# Mutating a minibinder against an McrC family protein

The starting design is a 68-residue minibinder that lays one strand and one helix against an McrC family protein from Enterobacteriaceae. Every structure and binding outcome here is computed rather than measured.

Target sequence: MEESPSPCRLKSGGKGRRKAKALGTPEGLAASHSGTRKYLATRDDESQQFQLRPDIAFIDDYGVPQMIADAKWKLLNEADRKPGISSSDMYQLYTYTGRYKVDNLQLIYPAQAGLLHQYNYTLQGSNAPKLAVKRLR

Starting design: VRRATRFRVVVRFRRDGRDTPLTLFSVDDASDDQKSALTDALTDVLEALRNGRDPEAAIAAARRRVAA

Modelled complex:
Amino acid sequence: MEESPSPCRLKSGGKGRRKAKALGTPEGLAASHSGTRKYLATRDDESQQFQLRPDIAFIDDYGVPQMIADAKWKLLNEADRKPGISSSDMYQLYTYTGRYKVDNLQLIYPAQAGLLHQYNYTLQGSNAPKLAVKRLR
Amino acid sequence: VRRATRFRVVVRFRRDGRDTPLTLFSVDDASDDQKSALTDALTDVLEALRNGRDPEAAIAAARRRVAA
């Protein structure tokens, strides 16, 4: 189902085997990743690398993501000052703001014993992206 | 009245080293609060799939939030 680009063997000039029209619409159960399939880098051999894989995306009529959310399957620690949010999780969400031009993001952790909390961050950046960190339930 | 903004909601599920993108439904003019609530329900879909459970109840709940 999922189409994977070959790492180091991508040709320059985009995706010759798949056209946006040939992908049709993202309304089916298959091949709906045209608005979210992006890479962080192009290597000096022109291959695209470090594919970004957002878990949840709200994509508008123009194929542009307007909200992205990721789920993390690890527990937060409220005794920590950053309540246990790893820096790498934050870096990943910040990367989405730059690559997808999205300014509304969510990072979701599993339910834990105790009070459900939401933390709201404004990320540093040109359009001050908003990030909500939530625990389910 | 301005044109409603339609969103397609895409969920990616990774299984056995493969990503499976799913387009679940369309949403018109969702507010930020409605998107946030829908995101919670969609995370329940992902949790069910990761645990090998049938996600149908979670999908139905997500659809009800769209209708509300």

The binder's first strand pairs with a target strand through backbone hydrogen bonds to target Asp55, Ala57 and Ile59. Its first helix covers target Ile56, Phe58, Trp73 and Ile108. Each design is compared with its parent, the best design so far. Residues belong to the binder unless marked as the target's.

## Design 1: aspartate 19 to phenylalanine

Problem: Asp19, in the second strand, forms a salt bridge with target Arg53. How is predicted binding affected by phenylalanine here?

Solution: Very negatively. The binder has no reliable placement, probably because a neutral ring cannot replace the charge pairing. Asp19 stays.

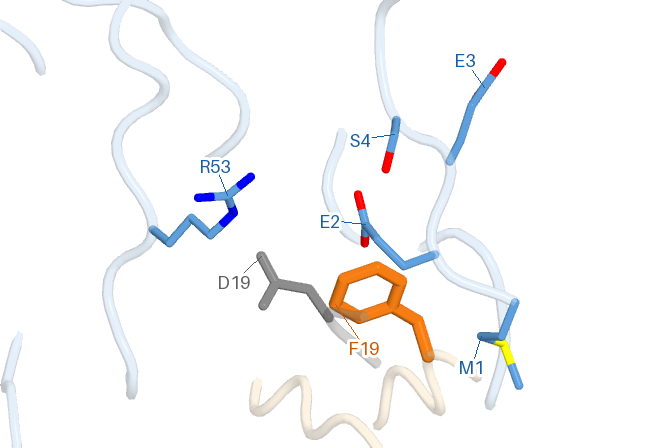
Aspartate 19 (gray) to phenylalanine (orange), overlaid on the parent's pose, with target residues including Arg53 in blue. These views use one predicted model apiece and draw its polar contacts as dashes; the description keeps to bonds found in a majority of the models.

## Design 2: arginine 12 to asparagine

Problem: Arg12, in the first strand, hydrogen-bonds to target Thr36 and lies against target Arg53, Pro54 and Asp55. Does asparagine tighten or loosen the modelled complex?

Solution: It tightens the modelled complex, and this design becomes the parent. Asn12 keeps only the backbone bond to target Asp55, while the binder shifts and Arg6 gains a salt bridge with target Asp61. Removing a positive charge beside target Arg53 may outweigh the lost contacts.

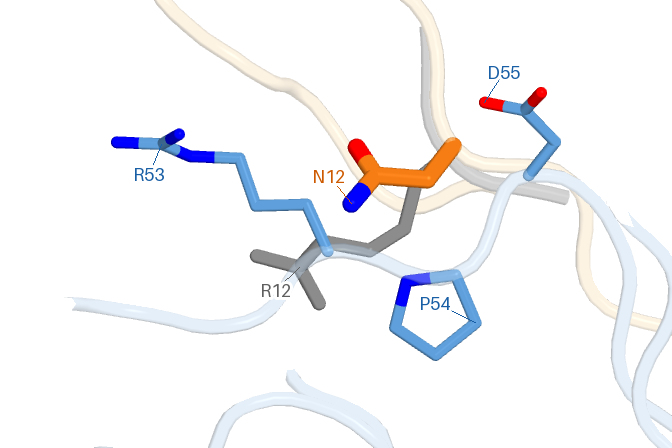
Arginine 12 to asparagine, superimposed beside target Arg53, Pro54 and Asp55.

## Design 3: valine 11 to asparagine

Problem: Val11, in the first strand, only grazes target Asp55 and Ile56. Is the binder predicted to bind better with asparagine?

Solution: No, far worse, and the parent stands. No dependable complex emerges. Valine favors strand structure, so it may hold the pairing strand in shape despite its slight contact.

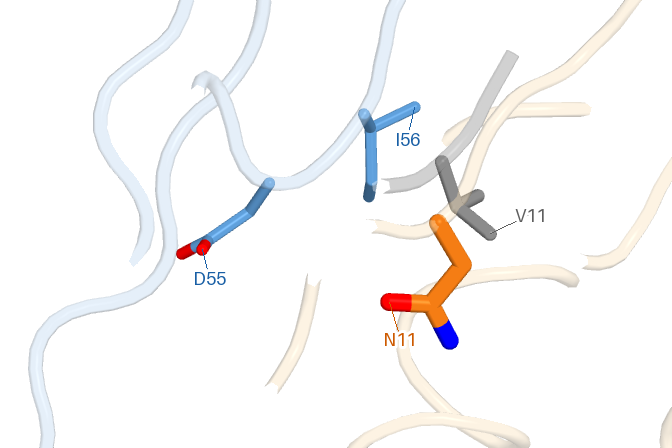
Valine 11 to asparagine, near target Asp55 and Ile56.

## Design 4: phenylalanine 7 to isoleucine, leucine 46 to tyrosine

Problem: Phe7, in the first strand, contacts target Phe58, Ile59, Asp60 and Gln66. Leu46, in the first helix, contacts target Asp55, Ile56 and Trp73. How does the double mutant compare with the parent in predicted affinity?

Solution: It falls far short and is dropped. In a shifted pose, Ile7 reaches only target Phe58 and Ile59, Tyr46 trades target Ile56 for Ala71, and Arg6 loses its salt bridge. Either mutation could be spoiling the packing.

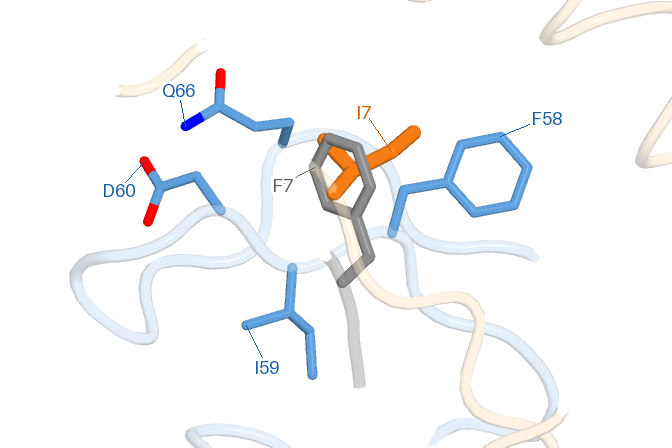
Phenylalanine 7 to isoleucine, with target Phe58, Ile59, Asp60 and Gln66.

## Design 5: arginine 6 to methionine

Problem: Arg6, in a loop, forms a salt bridge with target Asp61. Does methionine improve computed affinity?

Solution: No, computed affinity drops, so Arg6 stays. The binder moves, Met6 touches target Asp61 and pairs with its backbone, and Asn12 gains hydrogen bonds to target Thr36 and Pro54. These apparently do not make up for the lost charge.

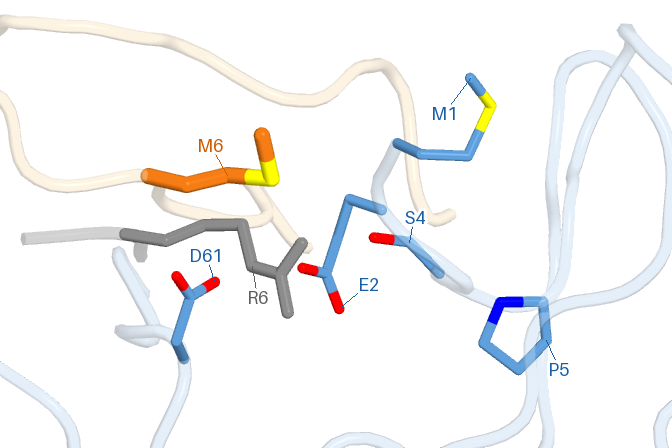
Arginine 6 to methionine, with target Asp61 and the target's N-terminal residues.

## Design 6: arginine 50 to tyrosine

Problem: Arg50, in the first helix, rests on target Trp73. How does tyrosine affect predicted binding?

Solution: Very negatively, so the parent is retained. The model finds no convincing arrangement. Flexible, cationic arginine may suit the tryptophan ring in a way that rigid tyrosine cannot.

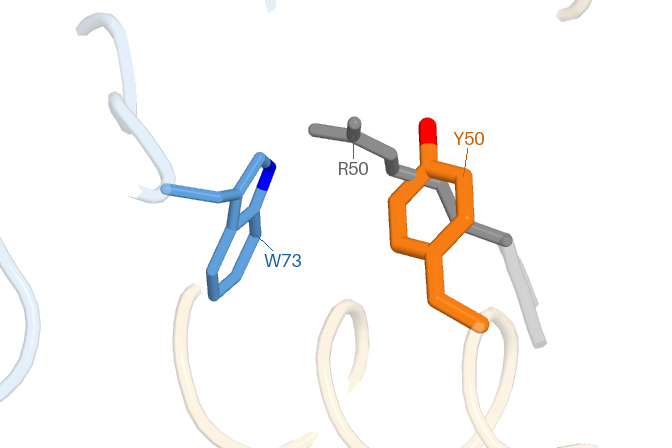
Arginine 50 to tyrosine, overlaid on the parent's pose beside target Trp73.

## Design 7: aspartate 16 to arginine, serine 36 to alanine

Problem: Asp16, in a loop, has no lasting target contact. Ser36, in the first helix, hydrogen-bonds to target Gln106 and Lys134. Do these mutations tighten or loosen the modelled complex?

Solution: They tighten it in the model, and both are carried forward. Arg16 stays clear of the target, and Ala36 keeps just the backbone bond to target Lys134. A shift brings Thr43 onto target Ile108, while the Arg6 salt bridge and the contacts of Val10 with target Ser34 and Leu46 with target Asp55 disappear. The helix may sit better, but neither mutation can be credited alone.

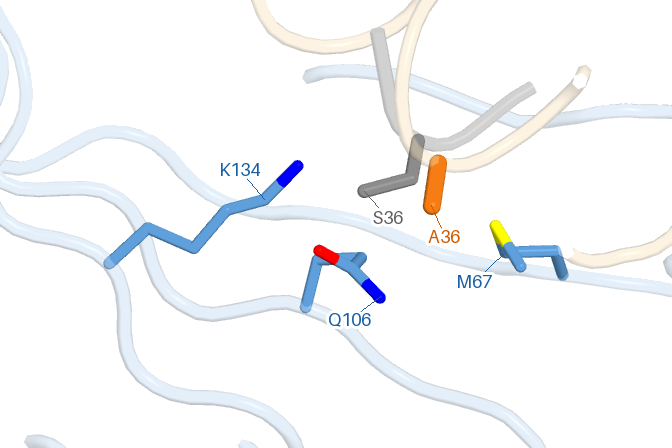
Serine 36 to alanine, with target Met67, Gln106 and Lys134.

## Design 8: threonine 43 to tryptophan

Problem: Thr43, in the first helix, sits against target Ile108 and Pro110. Is the binder expected to bind better with tryptophan?

Solution: No, far worse, and Thr43 stays. No trustworthy pose is found, suggesting that the large ring cannot fit where the helix meets the target.

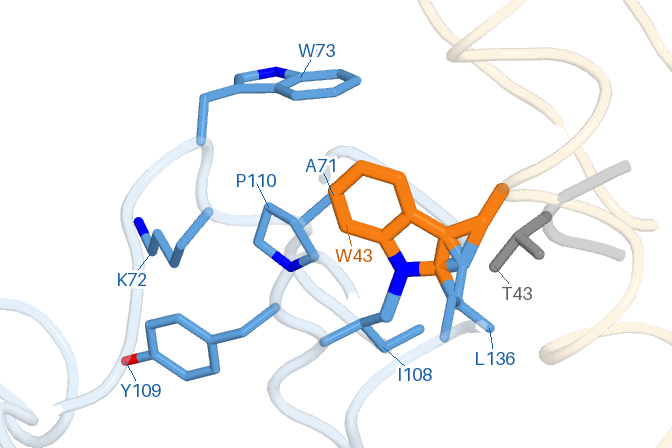
Threonine 43 to tryptophan, amid target Trp73, Ile108, Pro110 and Leu136.

## Design 9: asparagine 12 to phenylalanine, arginine 15 to alanine

Problem: In the first strand, Asn12 pairs with the backbone of target Asp55, while Arg15 makes no consistent contact. How does this variant's predicted affinity compare with the parent's?

Solution: It falls far short and is discarded. Its placement is uncertain. Phenylalanine may suit the polar surroundings poorly, though losing Arg15 could also matter.

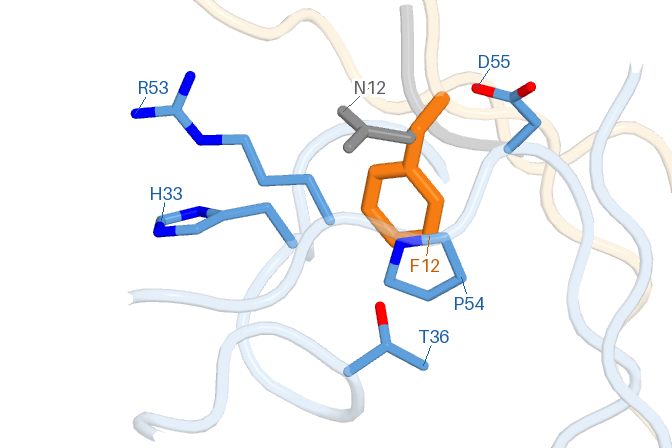
Asparagine 12 to phenylalanine, near target Thr36, Arg53 and Asp55.

## Design 10: leucine 38 to phenylalanine

Problem: Leu38, in the first helix, leans on target Phe58. Does phenylalanine improve predicted affinity?

Solution: No, predicted affinity drops sharply, and Leu38 stays. Phe38 still meets target Phe58, but the binder moves, taking Thr43 off target Ile108 and bringing Leu46 onto target Asp55. The bulkier ring probably displaces the helix.

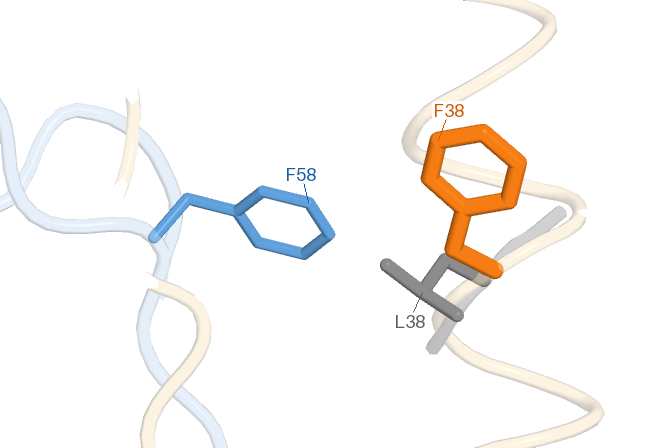
Leucine 38 to phenylalanine, beside target Phe58.

## Design 11: proline 55 to glutamine, alanine 60 to glutamate

Problem: The binder's Pro55 and Ala60 lie in its second helix, without sustained target contact. How is computed binding affected by mutating both?

Solution: Very negatively, so neither is kept. The new residues also stay off the target, yet the pose changes: Thr39 leaves target Phe58 and Ala69, and Leu42 leaves target Phe58. An indirect effect on the binder's fold is plausible.

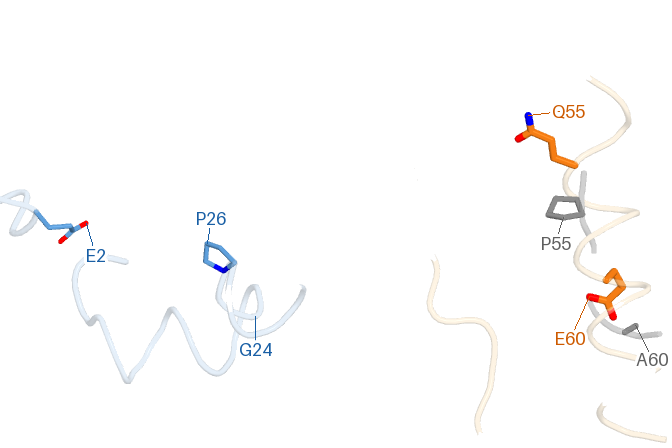
Proline 55 to glutamine and alanine 60 to glutamate, with target Glu2, Gly24 and Pro26.

## Design 12: leucine 22 to alanine, leucine 38 to arginine

Problem: Leu22, in the second strand, brushes target Ala30 and Ser32, while Leu38 contacts target Phe58. Do these mutations tighten or loosen the modelled complex?

Solution: They loosen it greatly in the model, and the parent stands. Neither new residue holds a contact. As the binder shifts, Asp32, Lys35 and Ala36 lose their links to target Asn104, Met67 and Lys134, respectively. A charge at a hydrophobic patch is a likely cause, but trimming Leu22 may contribute.

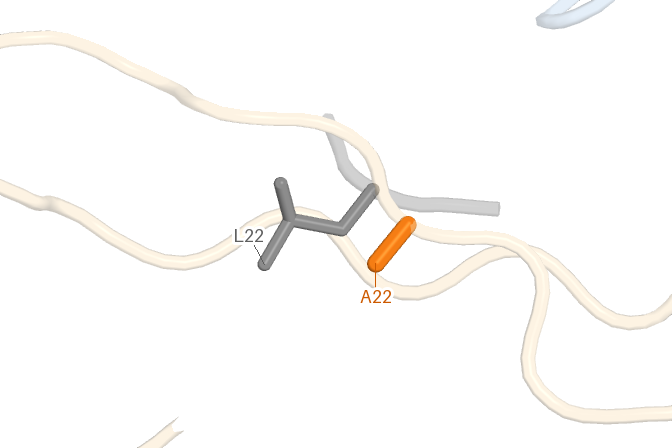
Leucine 22 to alanine, superimposed, with no target residue near enough to draw.

## Design 13: valine 11 to lysine

Problem: Val11 lightly touches target Asp55 and Ile56 from the first strand. Is the binder predicted to bind better with lysine?

Solution: No, far worse, so Val11 remains. As with asparagine, no reliable pose appears. Both polar replacements point to a structural role for a hydrophobic, strand-favoring residue.

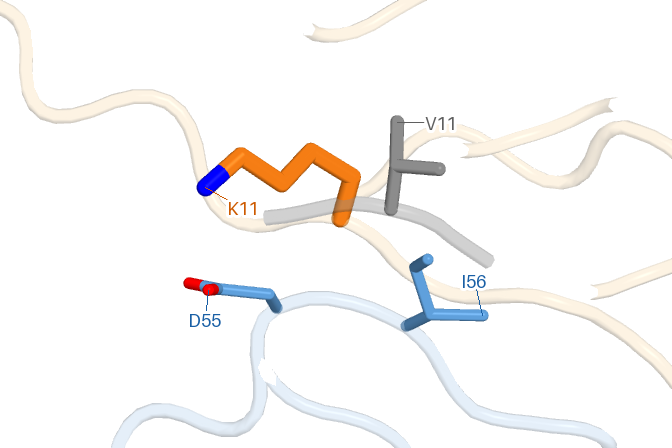
Valine 11 to lysine, overlaid on the parent's pose near target Asp55 and Ile56.

## Design 14: aspartate 44 to serine

Problem: Asp44, in the first helix, forms a salt bridge with target Arg137. How does the serine variant compare with the parent in predicted affinity?

Solution: It falls short and is set aside. Ser44 has no stable contact. The binder resettles, adding contacts from Thr43 to target Trp73 and Leu46 to target Asp55, but Thr39 and Leu42 leave target Phe58, and Thr39 also leaves target Ala69. The aspartate may help position the helix.

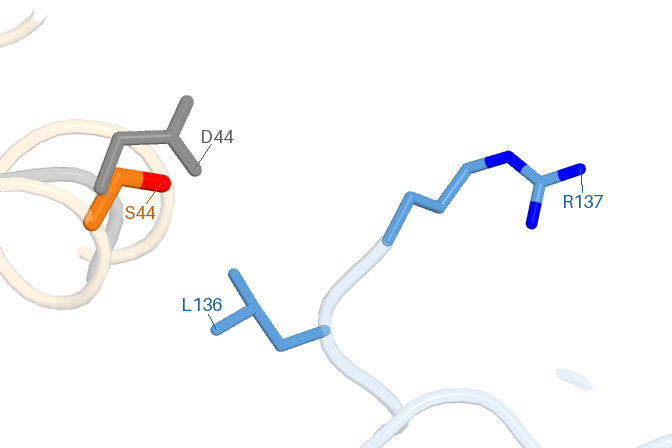
Aspartate 44 to serine, with target Leu136 and Arg137.

## Design 15: phenylalanine 13 to leucine, alanine 36 to valine

Problem: Phe13, in the first strand, makes no regular target contact, and Ala36 bonds through its backbone to target Lys134. Do these mutations improve computed affinity?

Solution: No, computed affinity drops, and the parent stays. Leu13 remains off the target, while Val36 loses the bond and only skims target Met67, Gln106 and Lys134. Branched valine may suit this helix site poorly, though its effect is not isolated.

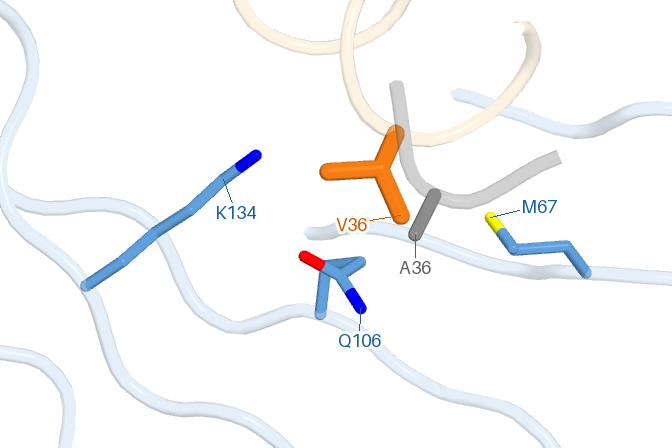
Alanine 36 to valine, with target Met67, Gln106 and Lys134.

## Design 16: threonine 39 to alanine

Problem: Thr39, in the first helix, contacts target Phe58 and Ala69 and hydrogen-bonds to target Lys134. How is predicted binding affected by alanine?

Solution: Positively, and the mutation is kept. Ala39 just grazes target Ile56, Phe58, Met67 and Ile108. The pose adjusts, with Val10 regaining target Ser34 and Asp32 losing its bond to target Asn104. The contacts alone do not explain the gain; a small, helix-favoring residue may sit more comfortably over this hydrophobic patch.

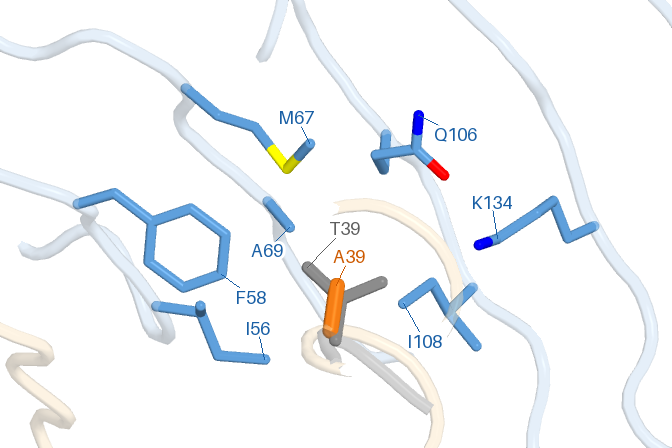
Threonine 39 to alanine, amid target Ile56, Phe58, Met67, Ile108 and Lys134.

## The overall best design

Design 16 is the best, with predicted binding far better than the start. It carries arginine 12 to asparagine, aspartate 16 to arginine, serine 36 to alanine and threonine 39 to alanine, and its interface is modelled with confidence.

Final sequence: VRRATRFRVVVNFRRRGRDTPLTLFSVDDASDDQKAALADALTDVLEALRNGRDPEAAIAAARRRVAA

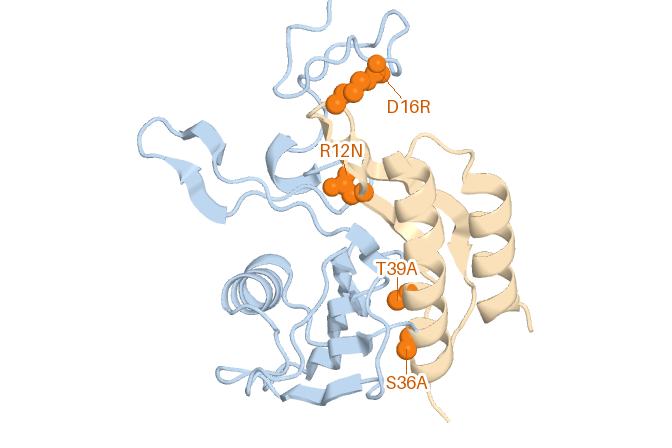
The final complex, with the target pale blue, the binder pale orange and side chains that differ from the start as orange spheres.

## What this target wants from a binder

The predictions favor a strand whose positions 8, 10 and 12 pair with the backbone of target Ile59, Ala57 and Asp55. They prefer valine to polar residues at 11, and compact, neutral asparagine to arginine at 12. The ring of Phe7 covers target Phe58 and Ile59.

Along the helix, they favor aliphatic leucines at 38, 42 and 46 over target Phe58, Ile56 and Trp73, with small residues at 36, 39 and 43. Leu42 is never varied, and positions 7, 36 and 46 change only alongside other mutations, so those preferences are less certain.

Around this core, the predictions favor Asp19 against target Arg53 and Arg50 on target Trp73. They also favor keeping Arg6 and Asp44, although their salt bridges are absent from the final model. They argue against aromatic replacements at 19, 38, 43 and 50, and against assuming that a residue with little target contact is free to change.